# Shaping a nanobody against YtxJ

Our target is the bacillithiol system redox-active protein YtxJ, or possibly one domain of it. The site spans helices bearing charged side chains, neighbouring loops and an exposed strand.

Target sequence: MKTLTRINTIEQLNDGIALSSEAPLLLFKHSTRCPISAHAYKEVSAYLQDSPADEVNYSIIYVVEDRSVSLEAADRLGVRHESPQVILVKNGTPVWHTSHSQITSSGLSSVLSES

Starting nanobody: EVQLVESGGGLVQAGGSLRLFCAASGFTFSGYFDAWLRQAPGKRREWVADINDGGRTYYADSVKDRFTISRDNAKNTVSLQMNSLKPEDTAIYFCARRTAARGLGQSGGRRITIYWGQGTQVTVSS

Predicted structure:
């Protein structure tokens, strides 16, 4: 079972992206006010409770509370901002992303079992 | 068709400088994200620096203030100026390029295509 680490400063975001050279970073952009995002949160949580990939750093950005960090991630990574959204970062660069209802525990399992 | 070719590597003494170049050809996109990465013997590939489509640059802490990434759109090249080189900078250096990610993802997610060069060796002697 794994938990999500909150990224709430730009320094934490940049550190996470840099460290993705050692282990992939999964960024989950989440809104606590949105039913679609609540469903995505349940899907991400289900993935993390049932044999998640061990060598991945799982992180969450709260898009309302930490808006500047959320927008910086979009600019830095060149991935248009969506909420909810998951972005997989390897070696400092995004390699996959999905958003809204496409965020599923089975999709996460599939993409994170690939090296 | 699309190709990235690194050059400028070699042997240099600690404290010295090198400038790496990445020549891009065959790309028909607009807006690029370009990066330099390196891989030392027996280690994972490590991100070094990147430059986004708007020209903003980012650096790993280990190279900050010593390395400078730049892009020349007219020559279709990306370069990495490396100053104050240390033995721990010894690695094969790779450039990478991708387009800006598009908007909404498709069903099952969207993979981003990353184009890689073959790498150039940098060796820093003590």

Residues are numbered sequentially along each chain, without an antibody numbering scheme. The nanobody's CDR2 loop faces target Glu72, Asp75 and Arg76, CDR1 covers target Leu77 and Gly78, and CDR3 follows the target strand from Thr93 to His97. All structures and binding effects here are computed predictions, not laboratory measurements.

Each mutant is compared with the parent sequence, the best design so far. Mutations are always in the binder.

## Mutant 1

With Phe33→Leu, Tyr58→Asp and Gly109→Pro, does the binder become less sticky toward the target?

Result: Yes, it is predicted to be much less sticky.

In the parent sequence, Phe33 in CDR1 rests on target Leu77 and Gly78, Tyr58 in CDR2 lies against target Arg76, and Gly109 in CDR3 grazes the strand. The mutant cannot be placed reliably, so blaming the lost aromatic rings is only an inference.

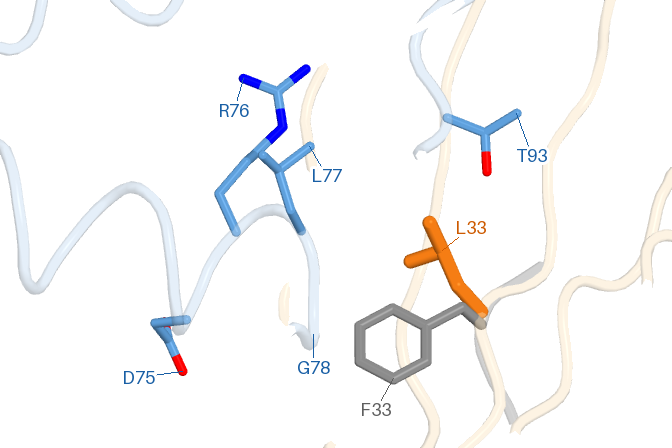
Phe33→Leu laid onto the parent's pose, with the old side chain gray, the new one orange and target residues, including Leu77 and Gly78, blue. These views use one predicted model apiece and draw its polar contacts as dashes; the description keeps to bonds found in a majority of the models.

## Mutant 2

Do Arg98→Gln, Ala100→Tyr and Gly105→Ala, all in CDR3, give the target a stronger partner?

Result: No, the predicted partner is far weaker.

Arg98 hydrogen-bonds to target Thr93 and the Leu77 backbone and leans on target Pro94, while Ala100 and Gly105 make little or no contact. No dependable pose emerges, but the shorter glutamine may fail to span arginine's partners.

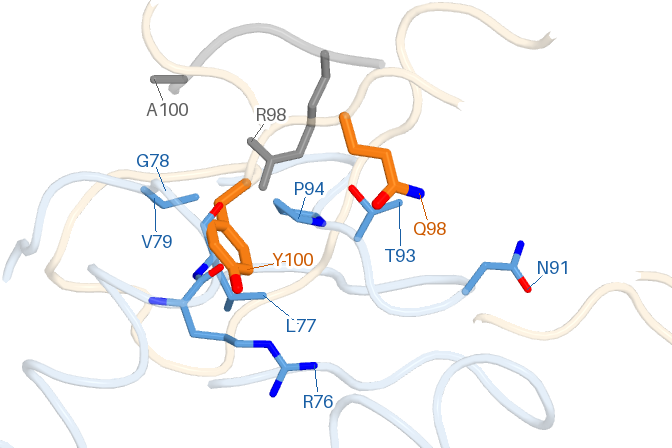
Arg98→Gln and Ala100→Tyr laid onto the parent's pose, near target Leu77, Gly78, Thr93 and Pro94.

## Mutant 3

Would Phe33→Leu, Arg98→Lys and Ile112→Val tighten or loosen the grip?

Result: Loosen it greatly, by prediction.

Ile112 in CDR3 sits against target Pro94, Val95 and His97, pairing backbones with Val95. Each mutation keeps its chemical class, yet the complex is left uncertain. Trimming three contacting side chains at once may sacrifice too much fit.

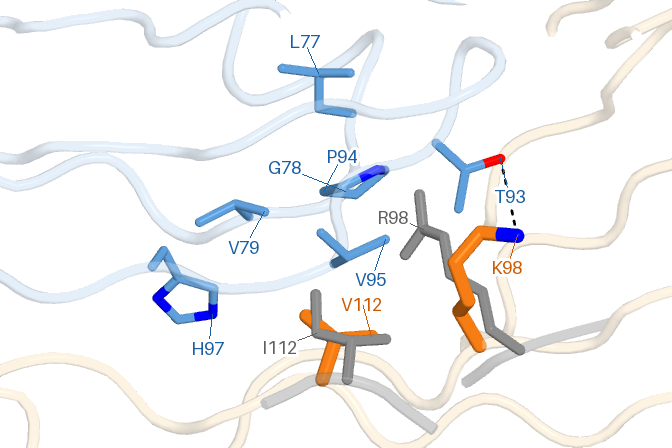
Ile112→Val and Arg98→Lys beside target Leu77, Pro94, Val95 and His97.

## Mutant 4

Are Arg110→Gln and Ile114→Thr likely to make the binder stickier?

Result: Yes, it is predicted to be much stickier.

Both lie in CDR3. Gln110 keeps arginine's packing and backbone bond with target His97 and adds another hydrogen bond to it. Thr114 settles against target Thr93, which isoleucine only brushed, although binder Trp47 loses contact with target Asn91. Smaller, neutral polar groups may suit this partly polar strand, but neither mutation can be credited alone. Both enter the parent sequence.

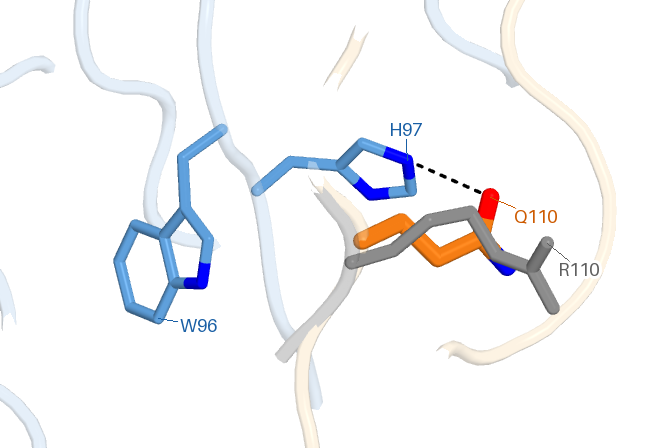
Arg110→Gln beside target Trp96 and His97.

## Mutant 5

With Phe33→Met and Thr114→Ala, does the binder lose stickiness?

Result: Yes, the computed loss is large.

Met33 reaches target Gly78 but no longer Leu77, Ala114 scarcely meets target Thr93, and binder Gln110 loses its added hydrogen bond. Binder Arg102 gains a salt bridge to target Asp75, apparently too little to compensate.

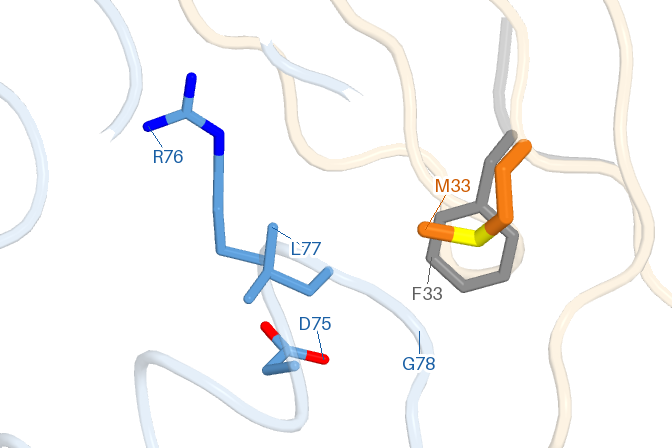
Phe33→Met beside target Leu77 and Gly78.

## Mutant 6

Do Phe33→Ile, Leu104→Val and Gly108→Arg make a stronger partner than the parent sequence?

Result: No, a weaker one is predicted.

Ile33 only skims the target patch that phenylalanine covered, suggesting that a branched chain replaces a flat ring poorly. In CDR3, Arg108 gains contact with target Gln102, while position 104 has no steady partner before or after.

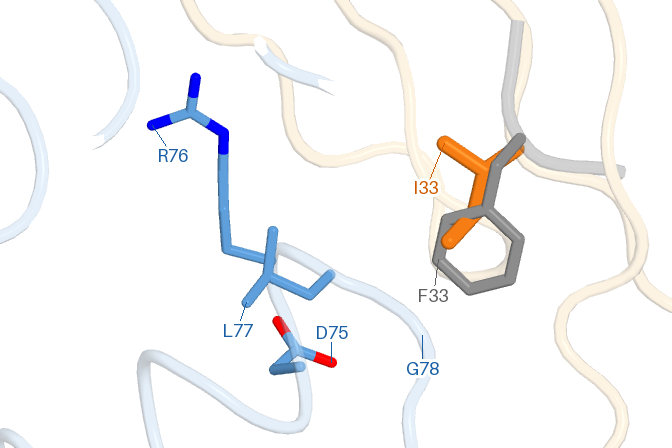
Phe33→Ile near target Arg76, Leu77 and Gly78.

## Mutant 7

Would Phe33→His and Ala101→Leu tighten or loosen the hold?

Result: Loosen it sharply, as modelled.

His33 keeps target Leu77 but gives up Gly78. Ala101 in CDR3 pairs backbones with target Gly78 and nestles against Val79, and Leu101 does neither here. Both mutations thus appear to disturb the same target loop.

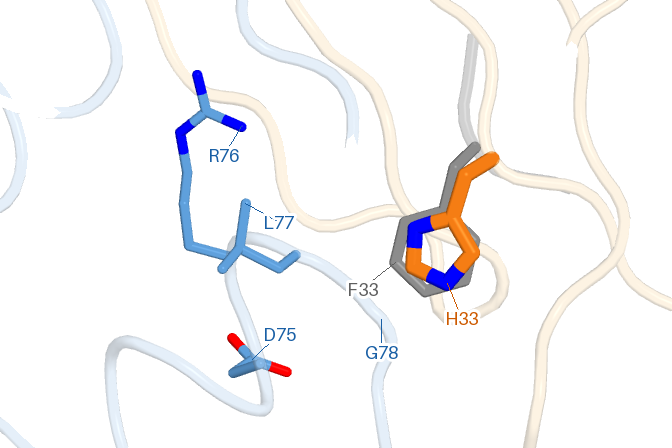
Phe33→His beside target Leu77 and Gly78.

## Mutant 8

Are Phe33→Leu and Asp50→Glu likely to increase stickiness?

Result: No, the binder is expected to be far less sticky.

Leu33 still touches target Leu77 and Gly78, and Glu50 in CDR2 retains the salt bridge to target Arg76. These local contacts do not explain the drop. Farther away, binder Gln110 loses a hydrogen bond and Thr114 its packing, perhaps reflecting a shifted fit.

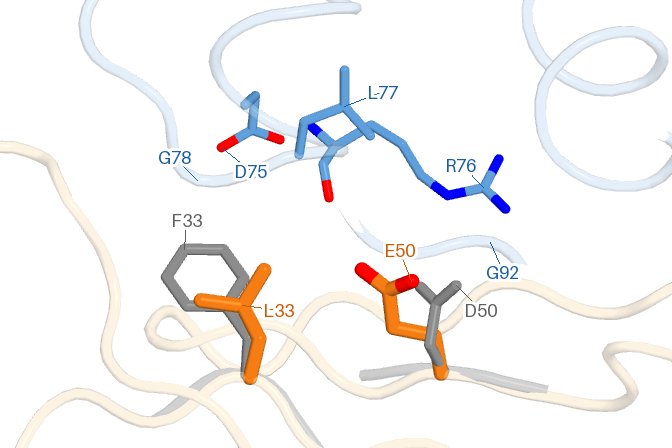
Phe33→Leu and Asp50→Glu near target Arg76, Leu77 and Gly78.

## Mutant 9

With Tyr58→Trp, Ala101→Leu and Arg111→Pro, does the binder become less sticky?

Result: No, it is predicted to be about equally sticky.

Trp58 keeps tyrosine's contacts with target Glu72 and Arg76 and adds Asp75. Leu101 leaves target Val79 but pairs backbones with both Gly78 and Arg80. Pro111 in CDR3 forfeits a salt bridge to target Glu114, while binder Arg102 gains one to target Asp75, and binder Gly109 replaces Gln110 at target His97. Gains and losses may cancel, and the parent sequence stays.

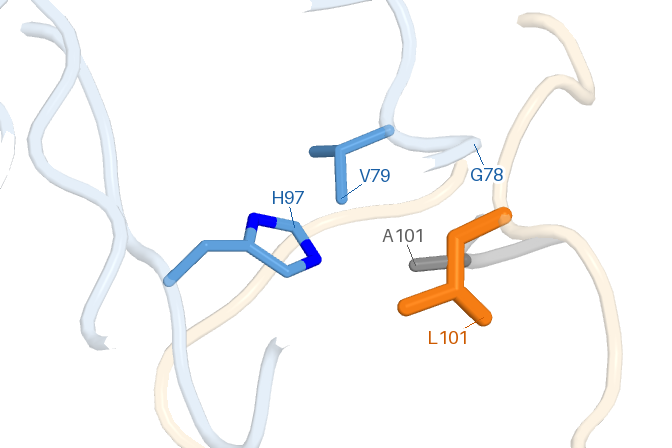
Ala101→Leu near target Gly78, Val79 and His97.

## Mutant 10

Do Gly108→Ser and Thr114→Ser offer the target a stronger partner?

Result: No, the computed partner is weaker.

Ser108 makes a hydrogen bond with target Gln102, where glycine had no steady contact. Ser114, lacking threonine's methyl group, nearly loses target Thr93, which may outweigh the new bond.

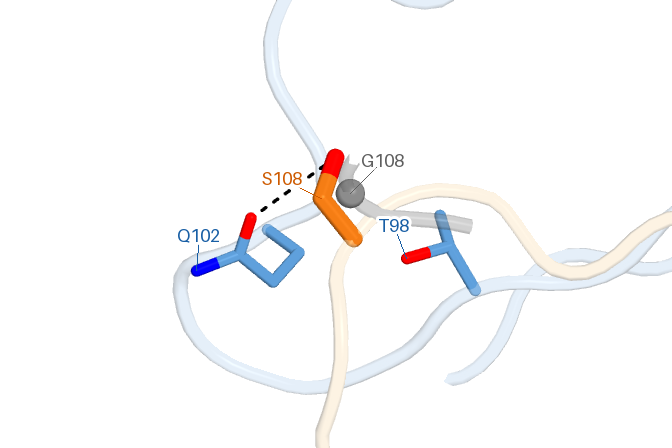
Gly108→Ser near target Thr98 and Gln102.

## Mutant 11

Would Gly103→Gln and Thr114→Tyr tighten or loosen the grip?

Result: Loosen it considerably, according to the prediction.

Gln103 in CDR3 loses glycine's faint touch on target His97. Tyr114 keeps target Thr93 and adds a bond to the Pro94 backbone. However, binder framework residues Leu37 and Trp47 lose contacts with target Asn91, Ala18 and Ser21, so the added bulk may tilt the nanobody.

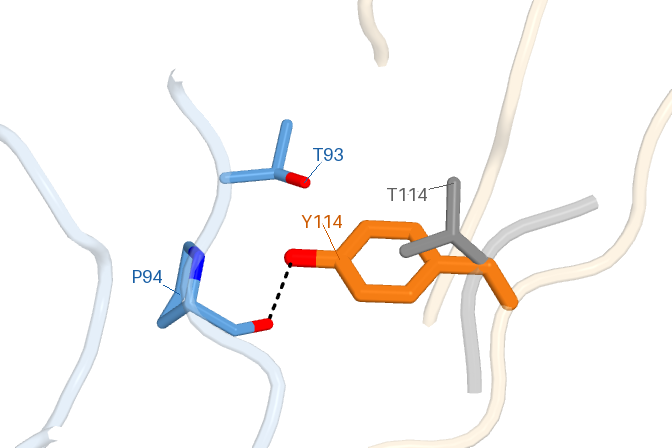
Thr114→Tyr beside target Thr93 and Pro94.

## Mutant 12

Are Phe33→Ile and Gly108→Arg likely to make the binder stickier?

Result: No, it is modelled as much less sticky.

Ile33 loses target Leu77, Arg108 merely grazes target Thr98 and Gln102, and binder Gln110 loses packing and a hydrogen bond at target His97. Mutant 6, which also carries Leu104→Val, suffers less, though Val104 has no steady contact there to explain why.

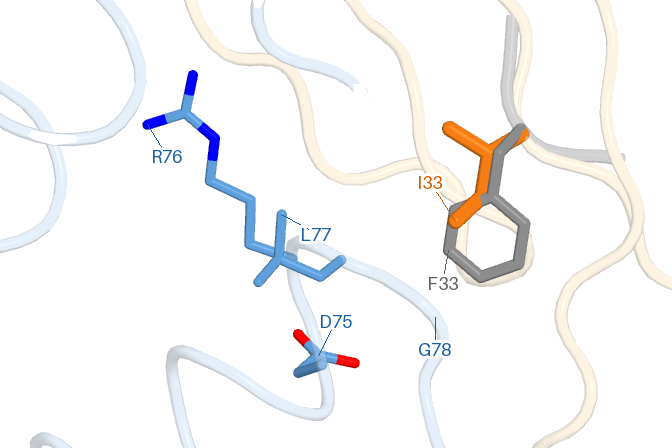
Phe33→Ile beside target Leu77 and Gly78.

## Mutant 13

With Asp50→Gly and Arg56→Tyr, does stickiness fall?

Result: Yes, the predicted fall is steep.

In CDR2, Asp50 forms a salt bridge with target Arg76, and Arg56 with target Glu72 and Asp75. Neither replacement holds a steady contact. This charged helix seems to need complementary charges, though the two losses cannot be weighed separately.

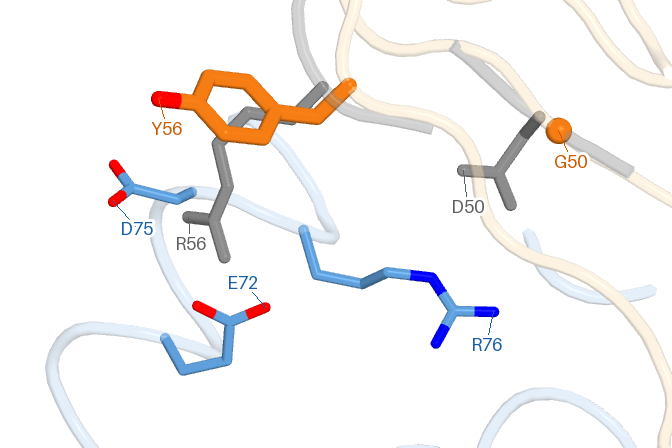
Arg56→Tyr and Asp50→Gly near target Glu72, Asp75 and Arg76.

## Mutant 14

Do Phe33→His, Arg98→Ile and Arg111→Leu produce a stronger partner?

Result: No, a far weaker one is expected.

The mutant has no trustworthy pose to inspect. Chemically, hydrocarbon side chains cannot reproduce Arg98's hydrogen bond to the target Leu77 backbone or Arg111's salt bridge to target Glu114, and histidine offers Leu77 a more polar ring.

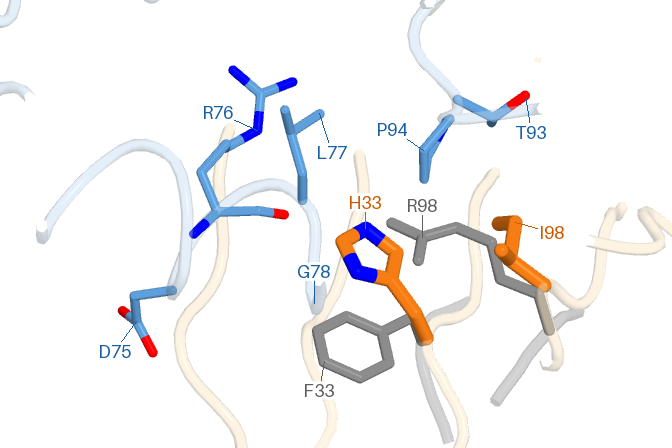
Phe33→His and Arg98→Ile near target Leu77, Gly78 and Pro94.

## Mutant 15

Would Phe33→Lys, Asn52→Lys and Thr114→Gln tighten or loosen the hold?

Result: Loosen it, by a wide computed margin.

Asn52 in CDR2 hydrogen-bonds to the target Asp75 backbone, while Phe33 and Thr114 supply packing. Long, flexible polar chains may fit these close contacts poorly, but the mutant's placement is too uncertain to tell.

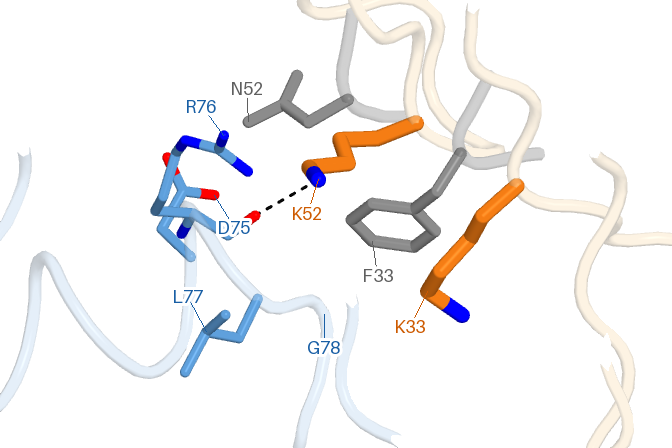
Asn52→Lys and Phe33→Lys near target Asp75, Leu77 and Gly78.

## Mutant 16

Are Gly54→Arg, Tyr58→Trp and Gln106→Ser likely to make the binder stickier?

Result: Yes, it is predicted to be stickier.

Arg54 in CDR2 forms a salt bridge with target Asp75, where glycine had no partner. Trp58 stays against target Arg76 but loses tyrosine's bond to Glu72, and position 106 in CDR3 remains unengaged. The added charge pair is a plausible cause, though it is not tested alone. All three mutations enter the parent sequence.

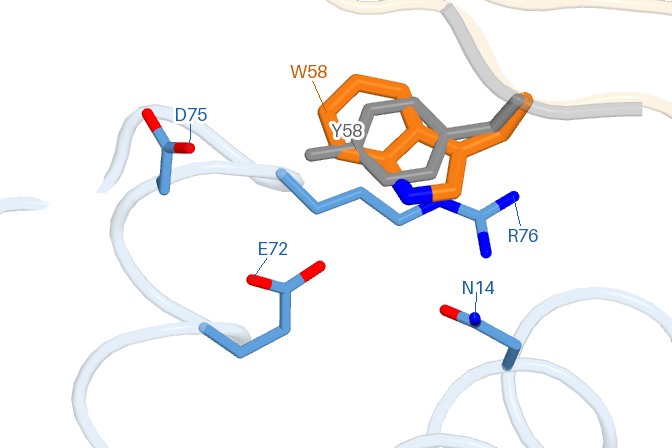
Tyr58→Trp near target Glu72, Asp75 and Arg76.

## Mutant 17

With Arg98→His, Ala101→Leu and Gln110→Arg, does the binder become less sticky?

Result: Yes, much less sticky by prediction.

His98 and Arg110 keep their predecessors' contacts, but Leu101 loses the backbone bonds to target Gly78 and Arg80 and the packing against Val79. Release of that loop may contribute, although the other mutations could share the cost.

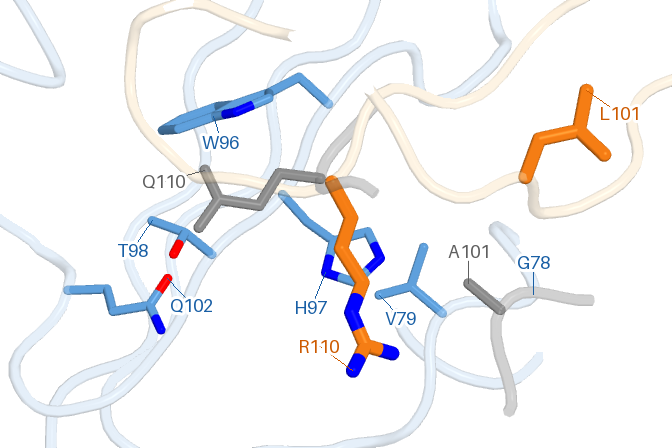
Gln110→Arg and Ala101→Leu near target Gly78, Val79 and His97.

## Mutant 18

Do Ala101→Leu and Leu104→Val give the target a stronger partner?

Result: No, the modelled partner is weaker.

Leu101 keeps the backbone bond to target Gly78 but loses Arg80 and Val79, while position 104 remains marginal. Leucine misses target Val79 in every mutant carrying it, suggesting that alanine fits better, although mutant 9 shows it can be tolerated in some company.

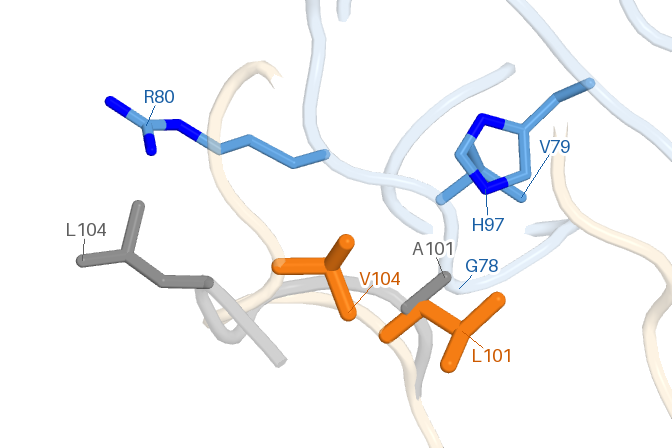
Ala101→Leu and Leu104→Val near target Gly78, Val79 and Arg80.

## What this target wants

The best design is mutant 16, predicted to bind far better than the start. It carries Gly54→Arg, Tyr58→Trp, Gln106→Ser, Arg110→Gln and Ile114→Thr.

Final sequence: EVQLVESGGGLVQAGGSLRLFCAASGFTFSGYFDAWLRQAPGKRREWVADINDRGRTWYADSVKDRFTISRDNAKNTVSLQMNSLKPEDTAIYFCARRTAARGLGSSGGQRITTYWGQGTQVTVSS

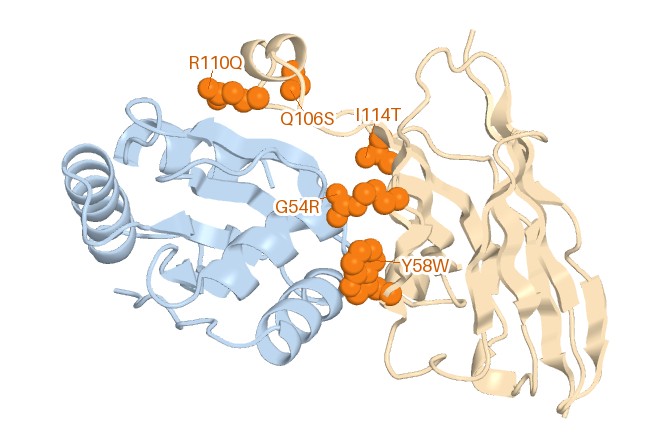
The final complex, with the target pale blue, the binder pale orange and side chains that differ from the start as orange spheres.

At the charged helix, the predictions favor a complementary CDR2: Asp50 opposite target Arg76, Arg56 opposite target Glu72 and Asp75, and Arg54 and Asn52 engaging that same aspartate. An aromatic ring at binder position 58 covers target Arg76.

Around target Leu77 through Arg80, they favor the binder's flat Phe33, long hydrogen-bonding Arg98 and small Ala101. Along the strand, they favor binder Gln110 together with Thr114, hydrophobic Ile112 against target Val95, and Arg111 reaching to target Glu114. Binder framework residues Arg44 and Trp47 also make contacts, but are never varied.

The predictions argue against removing the CDR2 salt bridges or replacing binder Phe33, Arg98 or Thr114, even conservatively. Every such mutant fares worse, though always with other mutations present. They also discourage trading established packing for a new contact at the rim, such as one with target Gln102.